# A nanobody interface around a loop phenylalanine

A phenylalanine projects from a loop of the target, a bacterial putative restriction endonuclease domain-containing protein, and all three complementarity-determining regions (CDRs) of the starting nanobody close around it. All structures here are predicted, and each change in binding reflects a computed assessment of the interface rather than a measurement.

Target sequence: MGERAIVSAQDPIRLGPHSEPQPDVALLRPRPDFYASAHPGPEDVLLIVEVAETSADYDRTVKIPLYARHGIPEAWLVDLAEERVEIYRQPGPEGYREIHIARRGDMVSPALVPGLAVAIEEILG

Starting nanobody: QVQLQESGGGLVQAGGSLRLSCAASAADFRLYAMGWYRQAPGKERAAAAAAYADGVTVAADSVKGRFTISRDNAKNTVYLQMNSLKPEDTAVYYCAAARLFSSTGPYWGQGTQVTVSS

Backbone model:
Amino acid sequence: MGERAIVSAQDPIRLGPHSEPQPDVALLRPRPDFYASAHPGPEDVLLIVEVAETSADYDRTVKIPLYARHGIPEAWLVDLAEERVEIYRQPGPEGYREIHIARRGDMVSPALVPGLAVAIEEILG
Amino acid sequence: QVQLQESGGGLVQAGGSLRLSCAASAADFRLYAMGWYRQAPGKERAAAAAAYADGVTVAADSVKGRFTISRDNAKNTVYLQMNSLKPEDTAVYYCAAARLFSSTGPYWGQGTQVTVSS
Repeated sequence: MGERAIVSAQDPIRLGPHSEPQPDVALLRPRPDFYASAHPGPEDVLLIVEVAETSADYDRTVKIPLYARHGIPEAWLVDLAEERVEIYRQPGPEGYREIHIARRGDMVSPALVPGLAVAIEEILG
Repeated sequence: QVQLQESGGGLVQAGGSLRLSCAASAADFRLYAMGWYRQAPGKERAAAAAAYADGVTVAADSVKGRFTISRDNAKNTVYLQMNSLKPEDTAVYYCAAARLFSSTGPYWGQGTQVTVSS
């Protein structure tokens, strides 16, 4: 089944002392301390999802590179205007090295949560 | 505000079992992540196991396979079943509750002593 995950919606992720974004959705590792003392850091994140109606350029040029620089293993940009999901994997200091486009009719799993199959049609609505 | 009361601690021989209970006073208990921490003599308090509001459970590597956390939302109670106990498990066990990512809390119980003799 792969990694079990808990869902966080619009809650802060501490990437550094001056960066605490609130992604639309995050999948987090379940921790036995249940995050009682601190917000999740990059090592706790399995997937970040950003949903964009009119903000896709900002998300693509600002948020996605930010997540890559901090080692977030996978990010999805849901571009509602273009009716597609951009899947970013393999983070690095210059961005993600792996980018895939998924559209209606595709089924996608996060690399670290392979037991979770997501129909792109359901994400796009 | 949440008040937590642990019970079920005691003295047990190595290899034995205990079940801890934690009764919570919270109207919205089902929305809390609940868990157990423990503090061994001379050590910092450390997480042992958690039961998230959505039903996900997890145990620390040191107790994985021996300790099982469960919760009963109808009774506002969380349990820790401890099997195959070792002297290293000797500690004060604290129940804890938090709304994930809330600025309030976490809330703690008073603790219950578990002592495992060799």

Residues are numbered sequentially along each chain, without an antibody numbering scheme. The target's phenylalanine, Phe34, meets binder residues Ala33, Tyr37, Ala50, Tyr52, Ala96, Ala98, Leu100 and, more lightly, a few others. The site also takes in the rest of that loop and a strand near the target's N terminus. Replacements are always in the binder, and each variant is made from, and compared with, the running best, initially the starting design.

## The surroundings of Phe34

When Y52S/A97I/P106G is put into the binder, predicted affinity falls sharply. In CDR2, Tyr52 lies against the target's Ile6, Pro30 and Phe34 and hydrogen-bonds to the Arg31 backbone. In CDR3, Ala97 grazes Phe34 and Pro106 rests on the target's Ala36. The variant cannot be placed reliably. Serine is too short to cover the tyrosine's surface, a plausible cause, although the other replacements may contribute.

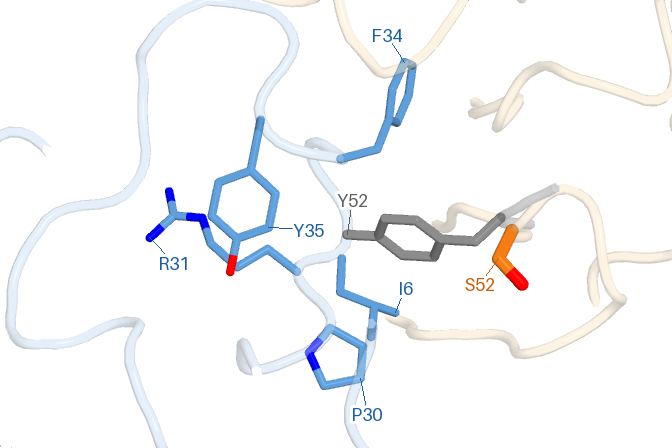
Y52S on the earlier pose near Ile6, Pro30, Arg31 and Phe34, with the old side chain gray, the new one orange and target residues blue. These views use one predicted model apiece and draw its polar contacts as dashes; only those that persist from model to model count as bonds in the text.

Following G35E, modelled affinity decreases greatly, and the binder's position becomes uncertain. Gly35, in CDR1, only brushes the target's Phe34. Its lack of a side chain probably leaves room for the ring, whereas glutamate would bring bulk and charge into a largely nonpolar space.

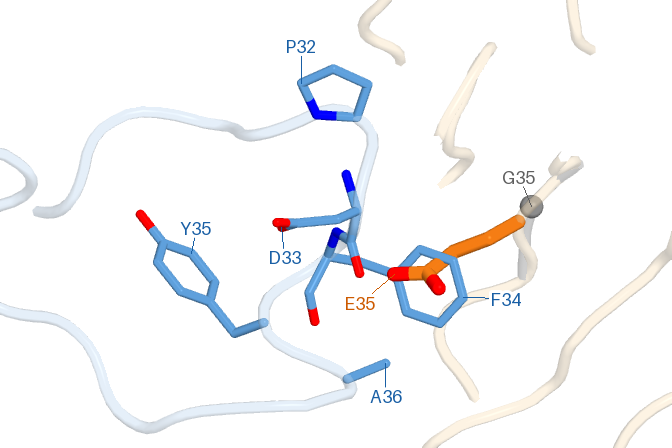
G35E on the earlier pose, with the target's Pro32 to Ala36.

In the modelled complex, G35A/Y52H binds far less favorably than the running best, with no dependable binding mode. Alanine adds a methyl group beside the target's Phe34, while histidine offers Ile6 and Pro30 a smaller, more polar ring than tyrosine. Either could be responsible.

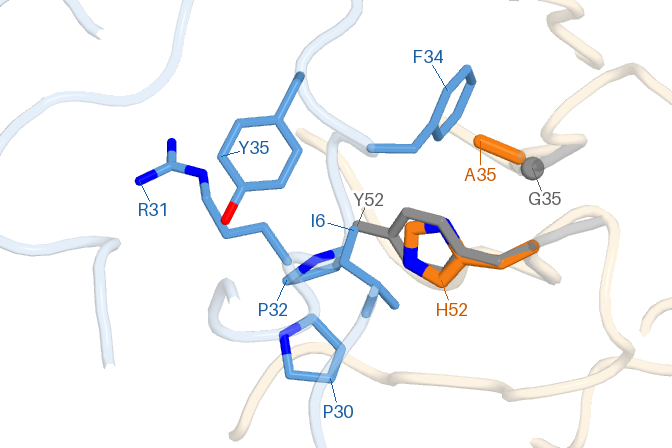
Y52H and G35A on the earlier pose, near the target's Ile6, Pro30, Arg31 and Phe34.

With F101R/P106F, the binder is expected to bind much less readily. Phe101, in CDR3, spreads across the target's Ser8, Asp11, Leu28, Tyr35 and Pro40. Arginine puts a charge on this partly nonpolar patch, and phenylalanine replaces the compact proline beside Ala36. No clear arrangement emerges from which to separate their effects.

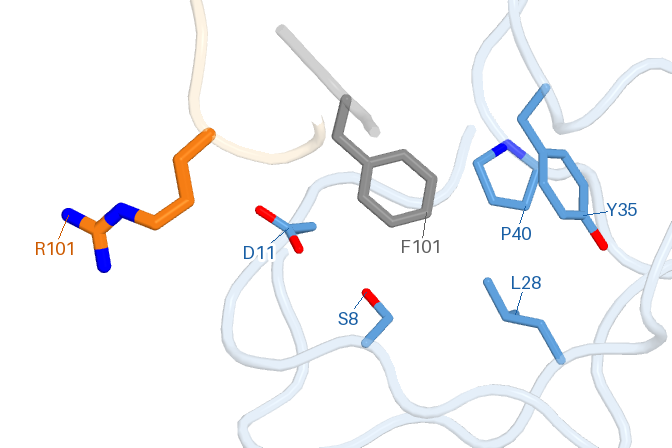
F101R on the earlier pose, among the target's Ser8, Asp11, Leu28, Tyr35 and Pro40.

For M34W/Y52Q/A59M, computed affinity is greatly diminished, and the docking is again unresolved. The binder's Met34 (CDR1) and Ala59 (CDR2) have only glancing contact with the target's Phe34 and Pro32, respectively. Glutamine removes the aromatic face at position 52, while tryptophan may strain the nanobody's core, into which position 34 usually points.

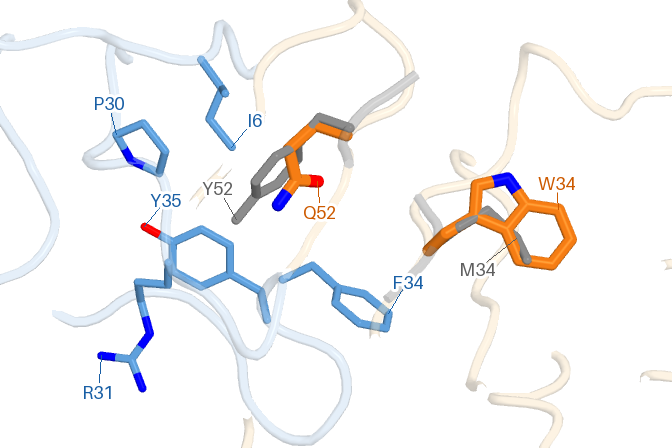
Y52Q and M34W on the earlier pose, near the target's Ile6, Pro30, Arg31 and Phe34.

## The CDRs and the N-terminal strand

The F101Q/S103G variant's predicted binding outperforms the running best, and both CDR3 replacements are carried forward. Gln101 gives up the phenylalanine's broad patch and only skims the target's Ala9 and Asp11; position 103 has no lasting contact before or after.

The gains appear elsewhere. The binder's framework Tyr37 hydrogen-bonds to the target's Ser37, its Thr57 backbone bonds to Arg4, and its Ala98 reaches Ala36, while its Leu100 leaves Phe34. Removing the ring and adding a flexible glycine may let CDR3 settle differently, though neither replacement can be credited alone.

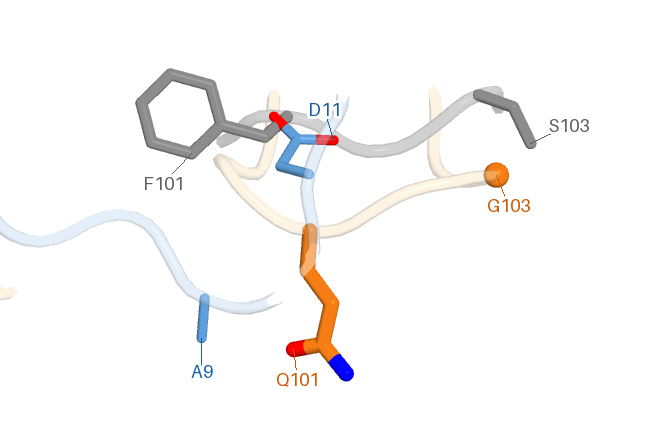
F101Q and S103G beside the target's Ala9 and Asp11, with the old binder overlaid on the new pose.

Introducing V56T/R99K/S102Q raises predicted affinity, and this variant becomes the running best. In CDR2, Thr56 keeps valine's contact with the target's Pro30 but not with Ile6. In CDR3, Lys99 lacks even the arginine's faint contact with Asp11, and position 102 exchanges a backbone hydrogen bond to Asp11 for a main-chain pairing with Ala9.

The binder's Tyr37 also engages the target's Ser37 more fully, packing against it and bonding to its backbone, although the Thr57 bond to Arg4 disappears. Better alignment of CDR3 with the target strand is a reasonable explanation for the combined gain.

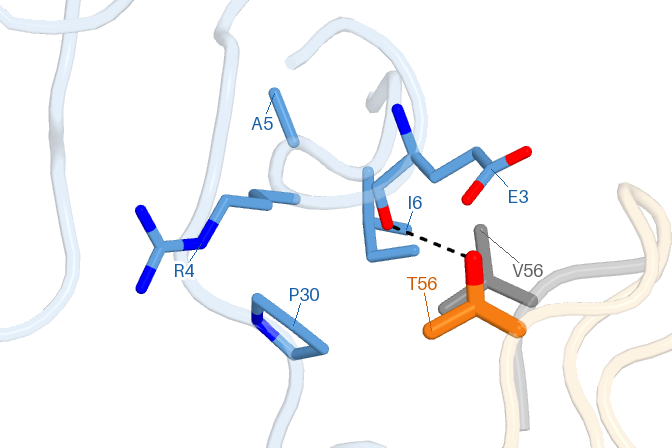
V56T beside the target's Arg4, Ala5, Ile6 and Pro30.

After Y52R/D54E/A97R, modelled affinity decreases steeply, and no trustworthy complex forms. Asp54, in CDR2, had only skirted the target's Ala5 and Ile6, and glutamate is a modest extension. The arginines are more drastic, replacing the tyrosine ring and a small alanine with long, charged chains near the target's Phe34, which probably suits them poorly.

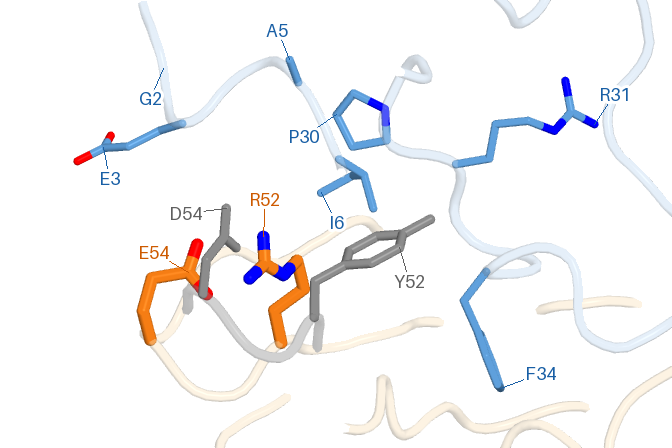
Y52R and D54E on the earlier pose, near the target's Ala5, Ile6, Pro30, Arg31 and Phe34.

In the predicted complex, L100I/Q101F/Q102T binds less favorably than the running best. By this stage Leu100 lies against the target's Ser8 and Tyr35 and pairs its backbone with Ala9. Isoleucine turns to Phe34 instead, Thr102 loses its own pairing with Ala9, and Phe101 regains its original patch. The binder's Tyr37 meanwhile lets go of the target's Ala36 and Ser37. CDR3 seems to revert to its starting arrangement, in which the ring's packing does not repay the lost hydrogen bonds.

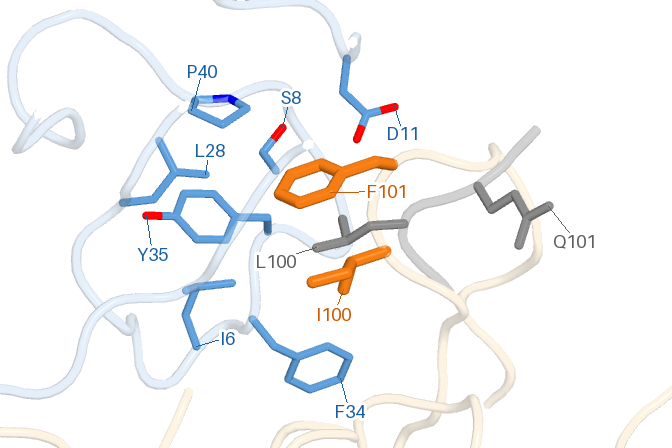
L100I and Q101F near the target's Ser8, Asp11, Phe34 and Tyr35, with the old binder overlaid on the new pose.

Carrying A98K, the binder is predicted to bind far more readily, and the lysine is kept. This CDR3 position still contacts the target's Phe34 and Ala36, but now also forms a salt bridge with Asp11, and the binder's Gln102 gains a hydrogen bond to Gln10. Lysine appears to fit both environments: its hydrocarbon stem lies along the nonpolar loop residues while its amino group reaches the acid. Here the gain belongs to a single replacement.

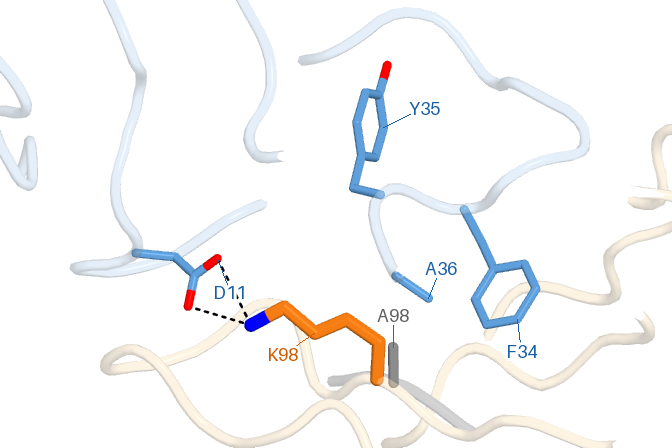
A98K with the target's Asp11, Phe34, Tyr35 and Ala36.

## The loop from Pro30 to Ser37

With G35S, computed affinity is greatly diminished. Unlike glycine, serine presses against the target's Phe34 and hydrogen-bonds to the Pro32 backbone, and CDR3 adds contacts with Tyr35 and Asp11. However, the binder's Tyr37 loses its packing with Phe34 and Ala36 and its bond to the Ser37 backbone. Even a small side chain apparently displaces the target loop, consistent with the earlier glutamate and alanine variants.

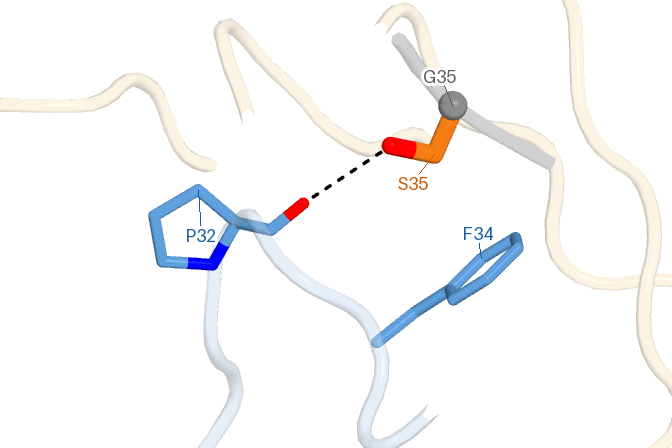
G35S beside the target's Pro32 and Phe34.

The A59I variant's predicted binding roughly parallels the running best, which stays unchanged. Isoleucine, like alanine, is at the very edge of contact with the target's Pro32, so the added bulk seems to find little to do.

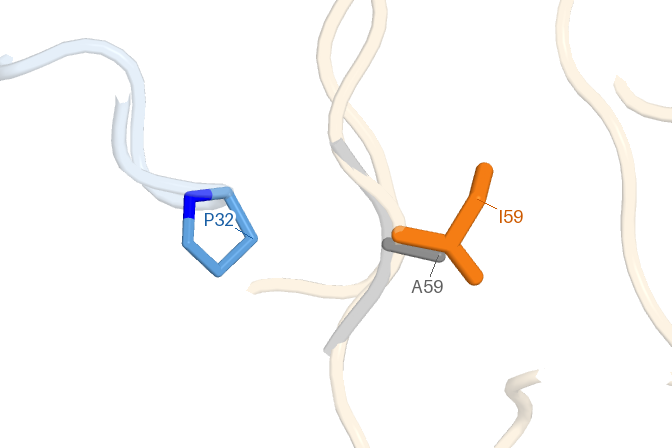
A59I beside the target's Pro32.

When D54G/V58A/Q102G is introduced, expected affinity falls. Gly54 loses the aspartate's slight contact with the target's Arg4 to Ile6. Shortening Val58, in CDR2, preserves contact with Arg31 and Pro32 but gives up Pro30, and the binder's Ala60 leaves Pro32. Gly102 keeps the main-chain pairing with Ala9 and Gln10 but lacks the side-chain bond to Gln10. These small losses may add up, although their shares are unknown.

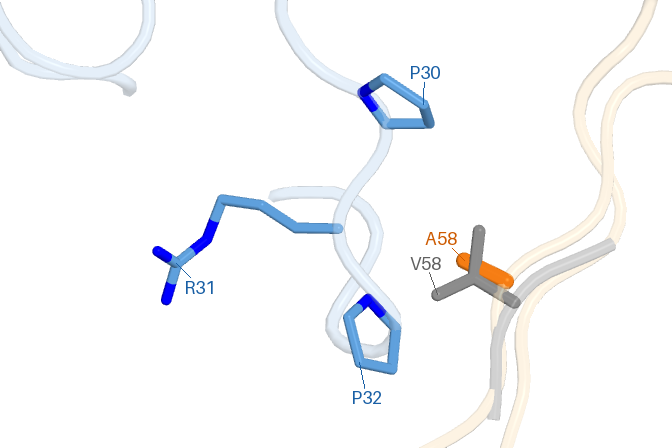
V58A against the target's Pro30, Arg31 and Pro32.

Following Y52V, modelled affinity decreases markedly. Valine retains the target's Ile6 but reaches neither Pro30, Phe34 nor the Arg31 backbone. The binder's Thr56 and Leu100 find new contacts, yet the Lys98 salt bridge and the Tyr37 bond to the Ser37 backbone both break. This isolated replacement suggests that the tyrosine positions the whole interface, and that nonpolar character without its reach is insufficient.

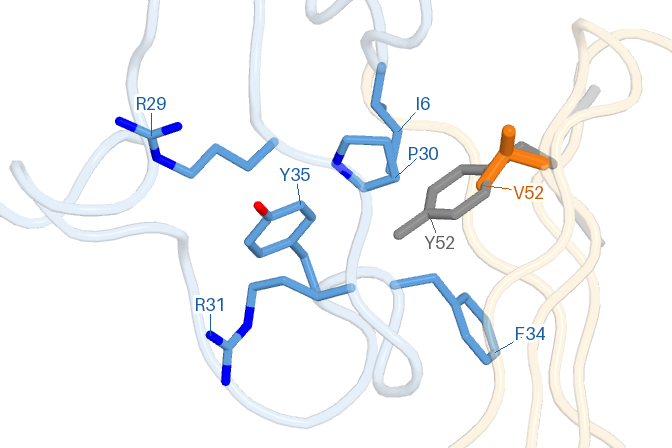
Y52V near the target's Ile6, Pro30, Arg31 and Phe34.

## The CDR3 and CDR2 sides of the site

In the modelled complex, L100P/Q101F/Q102S binds far less favorably. Proline, which has no backbone NH to donate, loses the leucine's pairing with the target's Ala9 and its packing on Ser8 and Tyr35. Ser102 also disengages. Phe101 returns to its old patch in place of a backbone bond to Asp11, and the binder's Tyr37 again releases the target's Ala36 and Ser37. The recurrence suggests that a ring at 101 competes with strand pairing, although its neighbours change on both occasions.

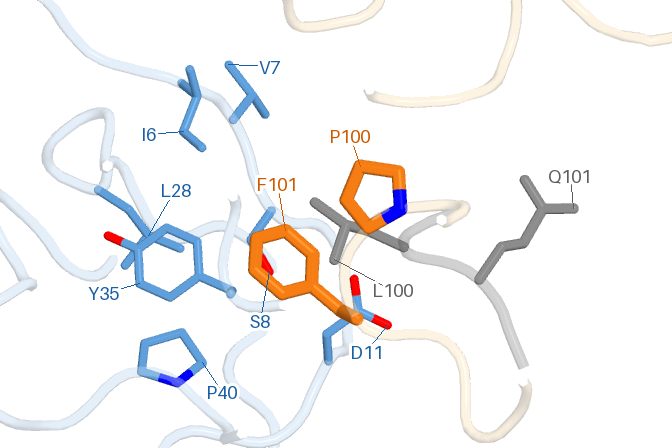
Q101F and L100P near the target's Ser8, Asp11, Leu28, Tyr35 and Pro40, with the old binder overlaid on the new pose.

Given A50V/K98R, the binder is expected to bind much less readily, and its placement is unresolved. Ala50, in CDR2, fits against the target's Pro32 and Phe34, where valine could crowd the loop. Arginine keeps the charge that meets Asp11, but its broader tip may not fit the lysine's space. The effects cannot be separated.

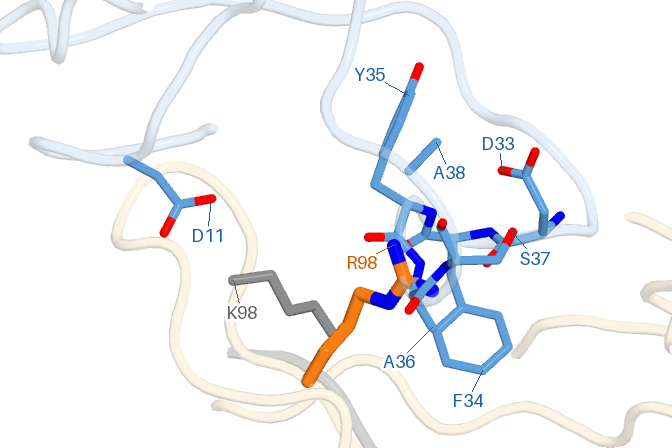
K98R on the earlier pose, near the target's Asp11, Phe34 and Ala36.

For Y52F/P106R, predicted affinity is greatly diminished. Neither new residue keeps a stable hold on the target, and the binder's Tyr37 and framework Trp108 lose the Ser37 backbone and Ala36, respectively. Phenylalanine lacks the hydroxyl that presumably bonds to Arg31, while arginine removes the proline's rigidity beside Ala36. Either may unseat the binder, so the hydroxyl's own importance remains uncertain.

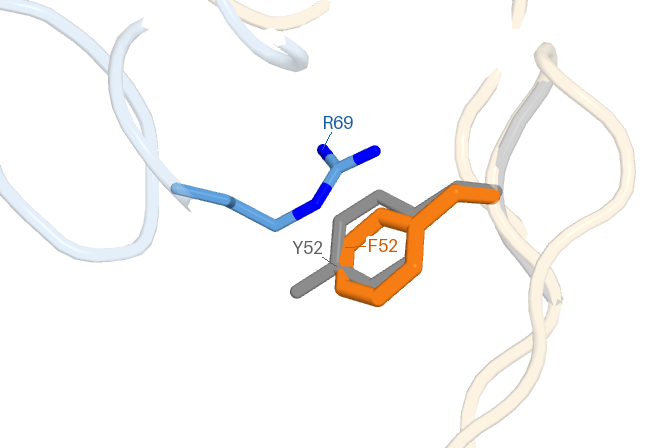
Y52F with the target's Arg69, the old binder overlaid on the new pose.

## What the target wants from a binder

The best design overall carries V56T/A98K/R99K/F101Q/S102Q/S103G. Its predicted binding is far better than the start's, and its interface is modelled with confidence.

Final nanobody: QVQLQESGGGLVQAGGSLRLSCAASAADFRLYAMGWYRQAPGKERAAAAAAYADGTTVAADSVKGRFTISRDNAKNTVYLQMNSLKPEDTAVYYCAAKKLQQGTGPYWGQGTQVTVSS

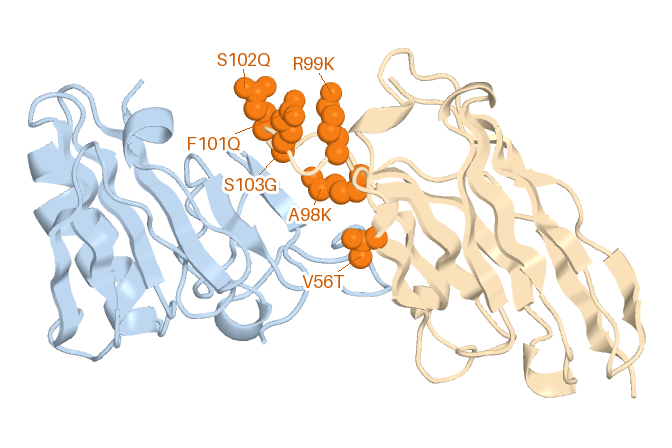
The final complex, with the target pale blue, the binder pale orange and side chains that differ from the start as orange spheres.

The predictions favor a pocket for the target's Phe34 with a low floor and aromatic walls. The binder keeps Gly35 and alanines at 33, 50 and 96, while Tyr52 spans the target's Ile6, Pro30 and Phe34 and bonds to Arg31. Opposite it, Tyr37 hydrogen-bonds to the target's Asp33 and Ser37. Binder residues Val58, Ala47 and Ala60 cover Pro32, Pro106 and Trp108 cover Ala36, and Thr56 bonds to Arg4.

Along the N-terminal segment, the predictions favor polar complementarity. Lysine at 98, the clearest single gain, answers the target's Asp11. Leu100 and Gln102 pair their backbones with the Ala9–Gln10 stretch, and the backbones of Gln101 and Gly103 bond to Asp11.

The predictions disfavor a side chain at 35 and the loss of tyrosine at 52. On the weaker evidence of combined replacements, they also argue against phenylalanine at 101, proline at 100, added bulk at 50 and replacing Pro106. A new local contact appears to be worth little if it costs the CDR3 pairing or Tyr37's hold on the target loop.